The target is the GAF domain-containing protein from Peptostreptococcus, in a sequence that may be only one domain of it.

Target sequence: MFDIKIFDGLSTEEKYASMVMAIRGLVDTDDSVVSKLANASALINAIVGRMNWCGFYLDNGKQLELGPFQGMPACTKINYESGVCGKSFSIKKTLRVDNVHNFEGHIACDAASNSELVIPIIKDGVCKGVLDMDSAEFSRFGELEEKYIGECVKIIEAHVF

Starting binder sequence: GPDAMGEILLDVIDEADLGATNDEVLELFREALEDEEDRRFFEAFREVLREFVRFFRFQRFGVPLDN

Here is the predicted structure of the unmutated complex.
Amino acid sequence: MFDIKIFDGLSTEEKYASMVMAIRGLVDTDDSVVSKLANASALINAIVGRMNWCGFYLDNGKQLELGPFQGMPACTKINYESGVCGKSFSIKKTLRVDNVHNFEGHIACDAASNSELVIPIIKDGVCKGVLDMDSAEFSRFGELEEKYIGECVKIIEAHVF
Amino acid sequence: GPDAMGEILLDVIDEADLGATNDEVLELFREALEDEEDRRFFEAFREVLREFVRFFRFQRFGVPLDN
């Protein structure tokens, strides 16, 4: 339904600005958390591109649990502080990893991943989970991706949780 | 910024007459923008924003995509 071809001819930054607008439209609704996050992962995956996984892990009070995502089947549970996702969750900070094989404590849920961006979802000082993005490219995620996807996460914080 | 534009877009869509065409709603959105950066974005990316109007009106109210 949403035609991604409308972004053809835009610069990367222009696509990402448009992504932020579209995320607001997808999540500023009275839909369920599952529906909002399903659409959010789909849009981010489609616009950012060159990713092999894009999805959410949500805190269930015991550990991080697989939420809505795009990509191949993944780990269903991640211990707190484990891997890039667990570390990002526990320290409440974005982790941008240019080469996952150099990350201390990396957990290879997807053997095809070489770089990873994980952004924690924080509402009222409480981490609700993370947005996790993986690419088969090294250094796929730069300052531009961190900035604009970070803005998407702020909107998700405000309108989903 | 983009988030503020998204908020204005949704406000315009929610307030517009459901009988209005998508092009009429797009014009209402253009008129609601006060920030110079947002106005430049609108003029540069009118076609993208037309698609956003079409999609979100359909999603929120069932207005036909070709209205």

Everything below, structures and outcomes alike, is computed by a structure prediction model, and none of it has been tested at the bench.

## Trial 1: M5N

So here's the deal with the M5N variant: it is predicted to bind the target worse than the starting design, which stays the running best. Residue 5 sits in the binder's first helix, where Met5 packs against the target's Met21. Asn5 hardly reaches that residue, and elsewhere the binder's Phe45 loses its contact with the target's Leu10. The likely reason is polarity: an amide is a poor partner for a methionine side chain that had an apolar neighbor.

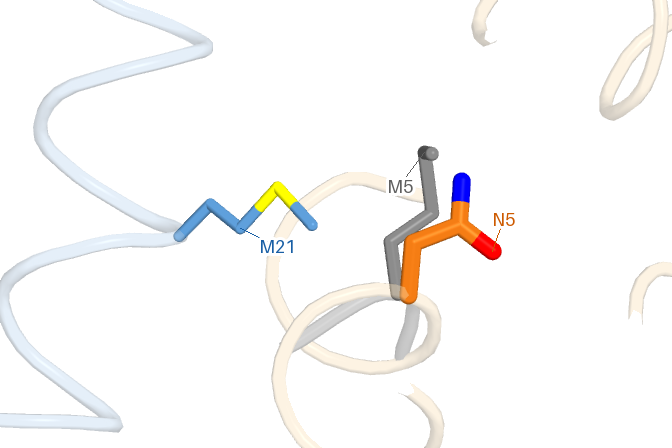
Close-up of M5N near the target's Met21, with the old side chain in gray, the new one in orange and the target's residues in blue. Throughout, dashed lines are the polar contacts of just the one model drawn; the discussion ignores those that don't recur across predictions.

## Trial 2: F56R

What happens to binding with F56R is that it goes down, and by a large margin in the prediction. The starting design remains the running best. Phe56 lies in the binder's third helix and packs on the target's Ala22, Gly25 and Leu26, a largely apolar patch. With arginine there, the model cannot place the side chain with any confidence, so there are no new contacts to read. A plausible explanation is that a charged side chain is a poor substitute for an aromatic ring on an apolar surface.

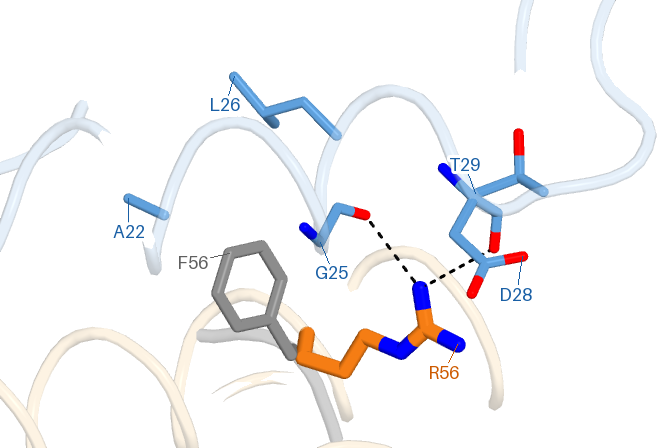
Close-up of F56R, with the target's Ala22, Gly25, Leu26, Asp28 and Thr29 drawn.

## Trial 3: F45E

Here F45E lowers predicted binding sharply, and the replacement is dropped. Phe45 is also in helix 3, where it packs on two target residues, Leu10 in a loop and Glu14 in a helix. The model gives no trustworthy position for Glu45. Charge probably matters here: the new side chain is negative, as is the target's Glu14, and it also gives up the apolar surface that suited Leu10.

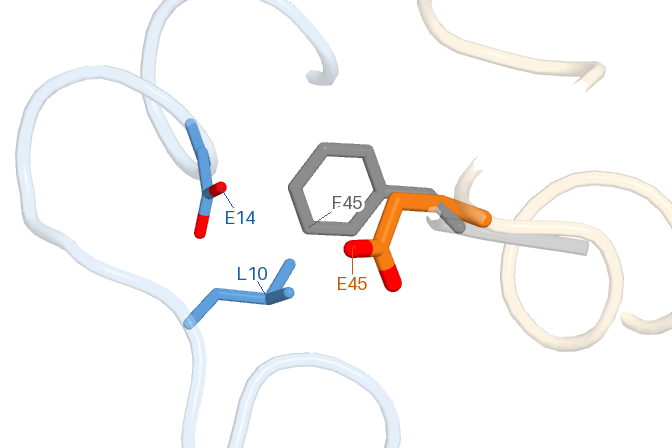
Close-up of F45E, with the target's Leu10 and Glu14 drawn.

## Trial 4: F45L

Once the F45L variant is considered, binding of the binder to the target is expected to increase relative to the running best. It therefore becomes the new running best, and Leu45 is carried forward. Leu45 keeps the contacts with the target's Leu10 and Glu14 and adds one with Ser18. There are losses elsewhere: the binder's Glu7 no longer forms its salt bridge with the target's Arg24, and Phe52 gives up Met21. The gain may come from leucine being smaller than phenylalanine while still apolar, though the contact list, with its gains and losses, doesn't settle the matter.

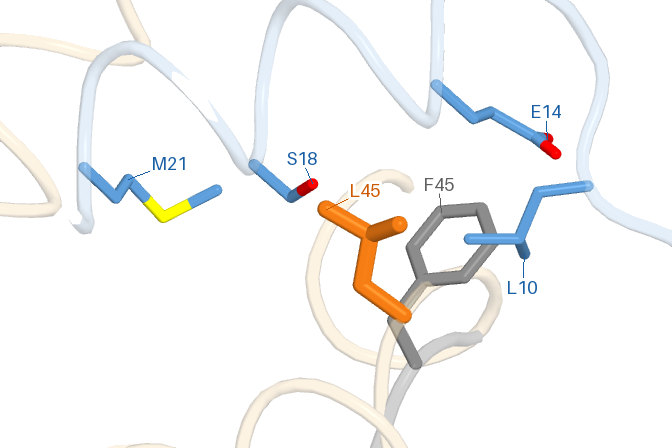
Close-up of F45L, with the target's Leu10, Glu14, Ser18 and Met21 drawn.

## Trial 5: L10M

So here's the deal with the L10M variant: it is predicted to bind the target about the same, and the running best stays as it was. The binder's Leu10, in helix 1, packs on the target's Arg24, Gly25 and Asp28. Met10 keeps only Gly25, and the binder's Leu49 loses Met21 as well. On contacts alone one might expect a penalty, but none is predicted. Perhaps what counts most is that the side chain stays apolar and of similar size.

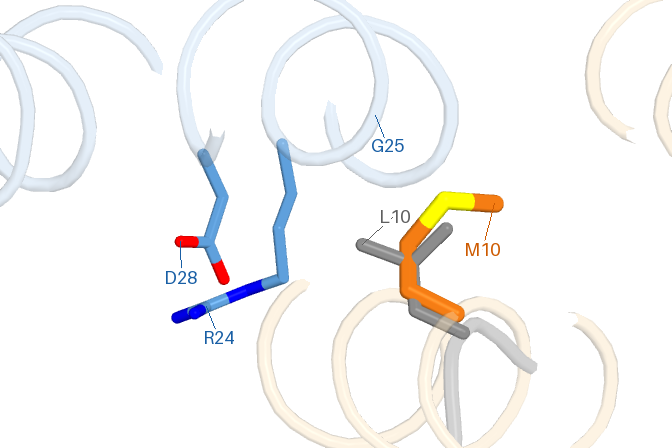
Close-up of L10M, with the target's Arg24, Gly25 and Asp28 drawn.

## Trial 6: F52W

What happens to binding with F52W is that it stays put, at least in the prediction, so Phe52 is retained. This residue is in the middle of helix 3 and packs on the target's Phe2, Ser18 and Ala22. Trp52 holds those contacts, adds Phe7 and Ile47, and makes a side-chain hydrogen bond to the backbone of Ser18. Nearby contacts are reshuffled: the binder's Pro2 and Leu45 pick up Met21, while Leu49 loses it and Phe55 loses Phe2. The larger aromatic ring seems to be tolerated, with its extra contacts possibly offset by those lost around it.

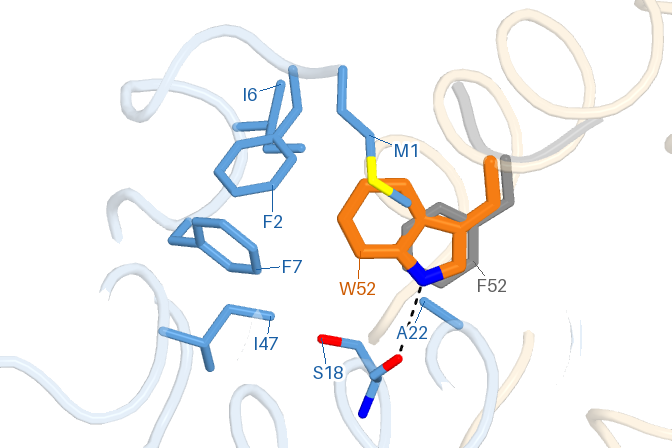
Close-up of F52W, with the target's Met1, Phe2, Ile6, Phe7, Ser18, Ala22 and Ile47 drawn.

## Trial 7: G6A+A44R+L45N

Here G6A+A44R+L45N lowers predicted binding by a large margin, and none of the three replacements is kept. Before the change, Gly6 in helix 1 lies only loosely against the target's Met21 and Arg24, Ala44 in helix 3 packs on Glu14, and Leu45 packs on Leu10, Glu14 and Ser18. Afterward, the model is unsure where any of the three new side chains goes. The loss can't be assigned to one of them, but swapping an apolar leucine for a polar asparagine beside Leu10 is a reasonable suspect.

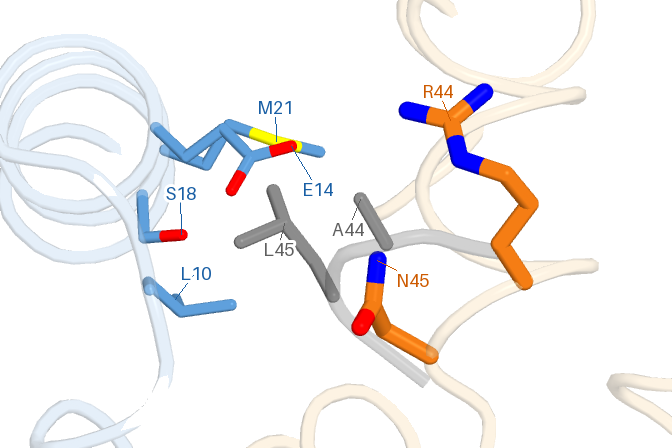
Close-up of L45N and A44R, with the target's Leu10, Glu14, Ser18 and Met21 drawn.

## Trial 8: L10E+F56Y+Q59I

Once the L10E+F56Y+Q59I variant is considered, binding of the binder to the target is expected to decrease strongly relative to the running best, which is unchanged. Leu10 packs on the target's Arg24, Gly25 and Asp28; Phe56 covers Phe2, Ala22, Gly25 and Leu26; and Gln59, also in helix 3, makes only slight contact with Gly25 and Leu26. None of the replacements gets a reliable position. Glu10 would bring a negative charge to a site that includes the target's Asp28, which may hurt, but the three changes came together and their effects can't be separated.

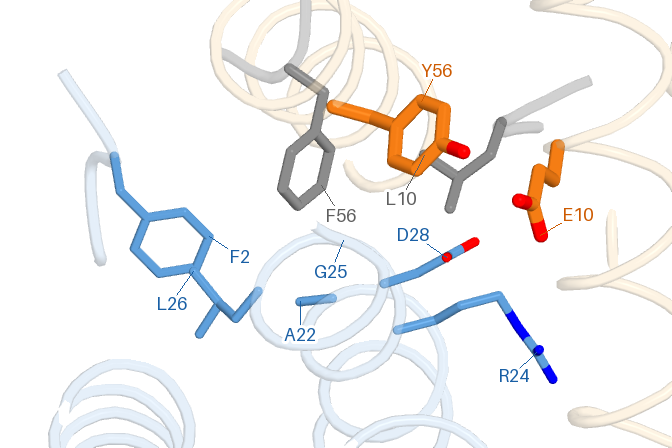
Close-up of F56Y and L10E, with the target's Phe2, Ala22, Arg24, Gly25, Leu26 and Asp28 drawn.

## Trial 9: V48M

So here's the deal with the V48M variant: it is predicted to bind the target worse, and Val48 stays. In helix 3, Val48 packs on the target's Ile6 and Phe7. Met48 keeps both and gains Ser18, while the binder's Leu45 loses its own contact with Ser18. Methionine is longer than valine, so it may be crowding its neighbor. The residue's own contacts, which increase, don't explain the drop.

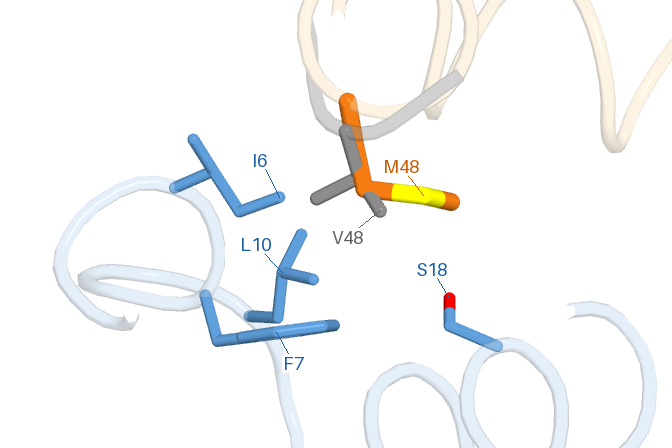
Close-up of V48M, with the target's Ile6, Phe7, Leu10 and Ser18 drawn.

## Trial 10: L49M

What happens to binding with L49M is that it goes up in the prediction, so this variant becomes the running best and Met49 is carried forward alongside Leu45. Leu49, in helix 3, packs on the target's Met21, and Met49 does the same. The differences are elsewhere: the binder's Glu7 regains its salt bridge with Arg24 and Phe52 regains Met21, while Leu45 gives up Ser18. Methionine keeps the site apolar, but the direct contact is unchanged, so the source of the gain remains open.

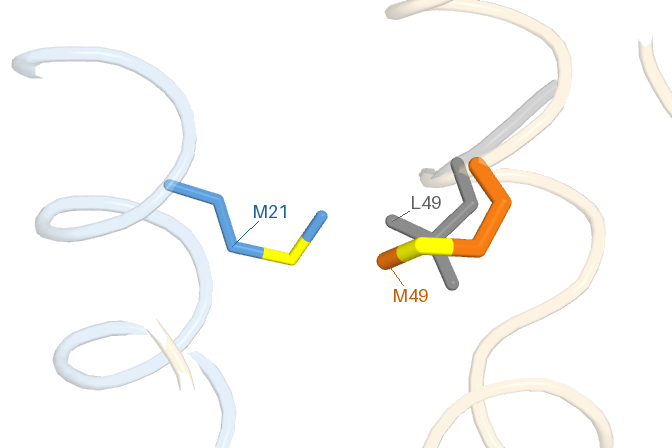
Close-up of L49M, with the target's Met21 drawn.

## Trial 11: G6E+E7K+L65P

Here G6E+E7K+L65P lowers predicted binding by a large margin, and the running best stands. Glu6 does pack on the target's Met21 and Arg24, which Gly6 only grazes. Lys7, however, loses the salt bridge with Arg24 and most of the packing, as might be expected when two positive charges face each other. In the loop near the binder's end, Leu65 had a faint contact with Met1, and Pro65 has none that lasts. Asp3 also loses Ile155, and Leu10 loses Asp28. Which replacement does the damage can't be told from this variant.

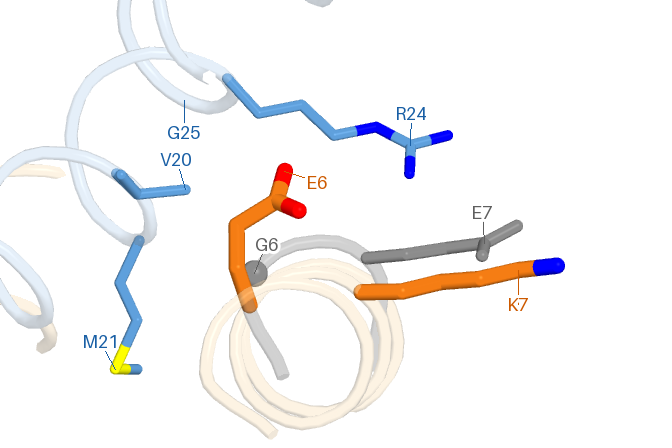
Close-up of G6E and E7K, with the target's Val20, Met21, Arg24 and Gly25 drawn.

## Trial 12: G6A+L9M+F58H

Once the G6A+L9M+F58H variant is considered, binding of the binder to the target is expected to increase relative to the running best. It takes over that role, and all three replacements are carried forward. Ala6 packs on the target's Met21 and Arg24, where Gly6 had only a light touch. Met9, in the same helix, has the same marginal contact with Met21 as Leu9. His58, in helix 3, loses the packing that Phe58 had on Met1. The added methyl group at position 6 may help, but no variant tests it alone, so the credit stays with the set.

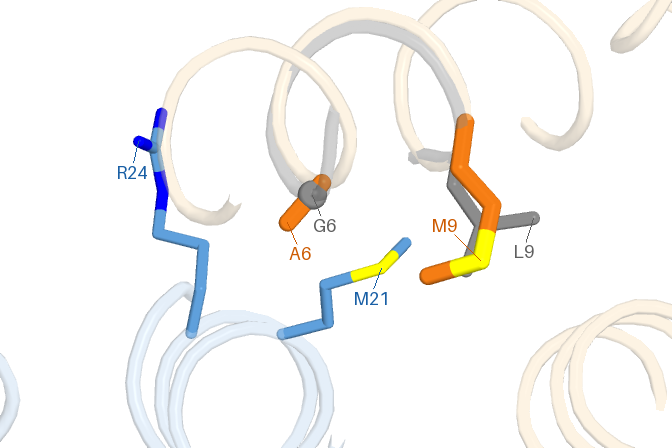
Close-up of G6A and L9M, with the target's Met21 and Arg24 drawn.

## Trial 13: E27Y+F42L+L45N

So here's the deal with the E27Y+F42L+L45N variant: it is predicted to bind the target far worse, and nothing from it is kept. Glu27 in helix 2 and Phe42 in helix 3 have no lasting contact with the target to begin with, whereas Leu45 packs on Leu10 and Glu14. The model places none of the three new side chains with confidence. Asn45 again puts a polar group where an apolar one was, a likely contributor, though the other two changes can't be excluded.

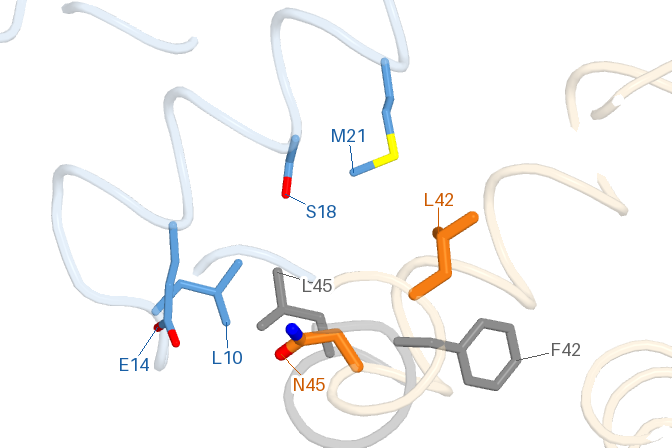
Close-up of L45N and F42L, with the target's Leu10, Glu14, Ser18 and Met21 drawn.

## Trial 14: E7K

What happens to binding with E7K is that it stays put, according to the prediction, and Glu7 remains in the running best. Glu7, in helix 1, packs on the target's Arg24 and forms a salt bridge with it. Lys7 still packs there but, carrying the same charge as arginine, can't form the bridge. That the loss costs nothing visible suggests the salt bridge contributes little.

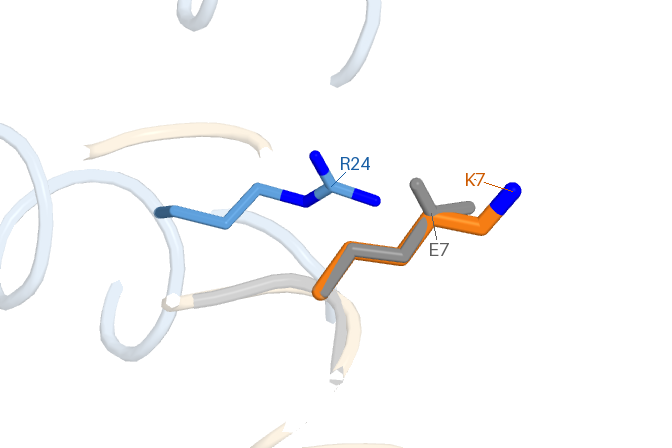
Close-up of E7K, with the target's Arg24 drawn.

## Trial 15: E7H

Here E7H keeps predicted binding steady, and the running best is again unchanged. His7 packs on the target's Arg24 as Glu7 does, without the salt bridge. The result matches that of lysine at this position: packing against Arg24 persists, and the negative charge appears dispensable.

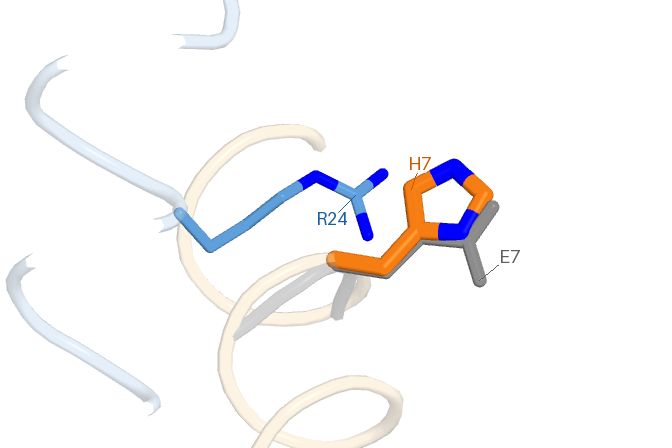
Close-up of E7H, with the target's Arg24 drawn.

## Trial 16: F29V

Once the F29V variant is considered, binding of the binder to the target is expected to decrease relative to the running best, so Phe29 stays. Phe29 is the one residue of helix 2 that packs on the target, against Met21. Val29 makes no lasting contact, and the binder's Leu10 loses Asp28 too. Valine is apolar but much smaller, and probably too short to reach Met21.

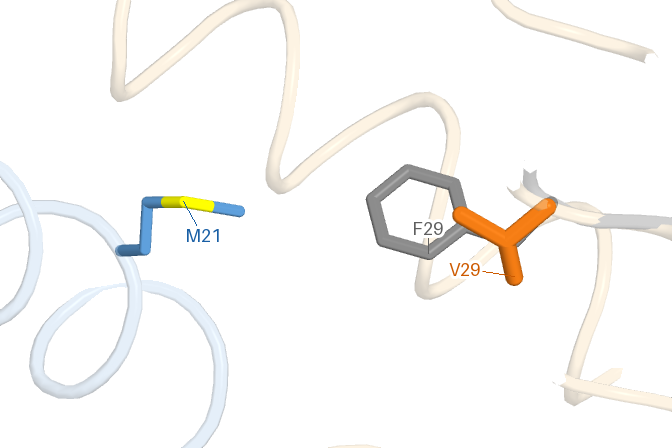
Close-up of F29V, with the target's Met21 drawn.

## The final design

The overall best is the G6A+L9M+F58H variant, which also carries F45L and L49M from earlier. It is predicted to bind far better than the starting design, and its modelled interface is a confident one.

Final binder sequence: GPDAMAEIMLDVIDEADLGATNDEVLELFREALEDEEDRRFFEALREVMREFVRFFRHQRFGVPLDN

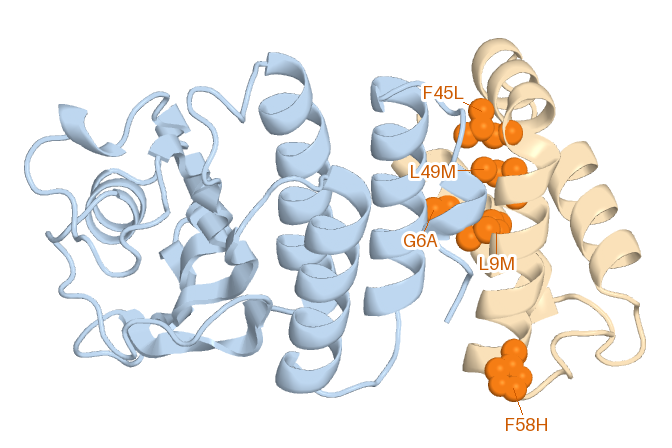
The whole final complex, with the target in pale blue, the binder in pale orange and the side chains that differ from the start as orange spheres.

## What this target wants from a binder

The predictions favor an apolar face on the binder's helix 3, laid against the target's Phe2, Ile6, Phe7, Ala22 and Leu26. Position 56 wants to stay phenylalanine: arginine alone is predicted to be very costly, and tyrosine has been seen only in a losing combination. Position 52 accepts either phenylalanine or tryptophan. Position 45 favors leucine over phenylalanine and should not be charged; asparagine also looks poor, though only in combinations. Position 48 prefers valine to methionine, while position 49 prefers methionine to leucine, so apolar side chains are not interchangeable from one site to the next.

The target's Met21 is a shared anchor, and the binder should meet it with apolar side chains: methionine rather than asparagine at position 5, and phenylalanine rather than valine at 29. Position 10 takes leucine or methionine, with glutamate suspect but untested alone. Alanine at position 6 belongs to the best design, yet it also appears in a losing set, so its own value is unsettled.

Near Arg24, a salt bridge from position 7 seems optional, since lysine and histidine do equally well there in the predictions. The main things to avoid are charged or polar replacements in the apolar core, and side chains too small to reach Met21.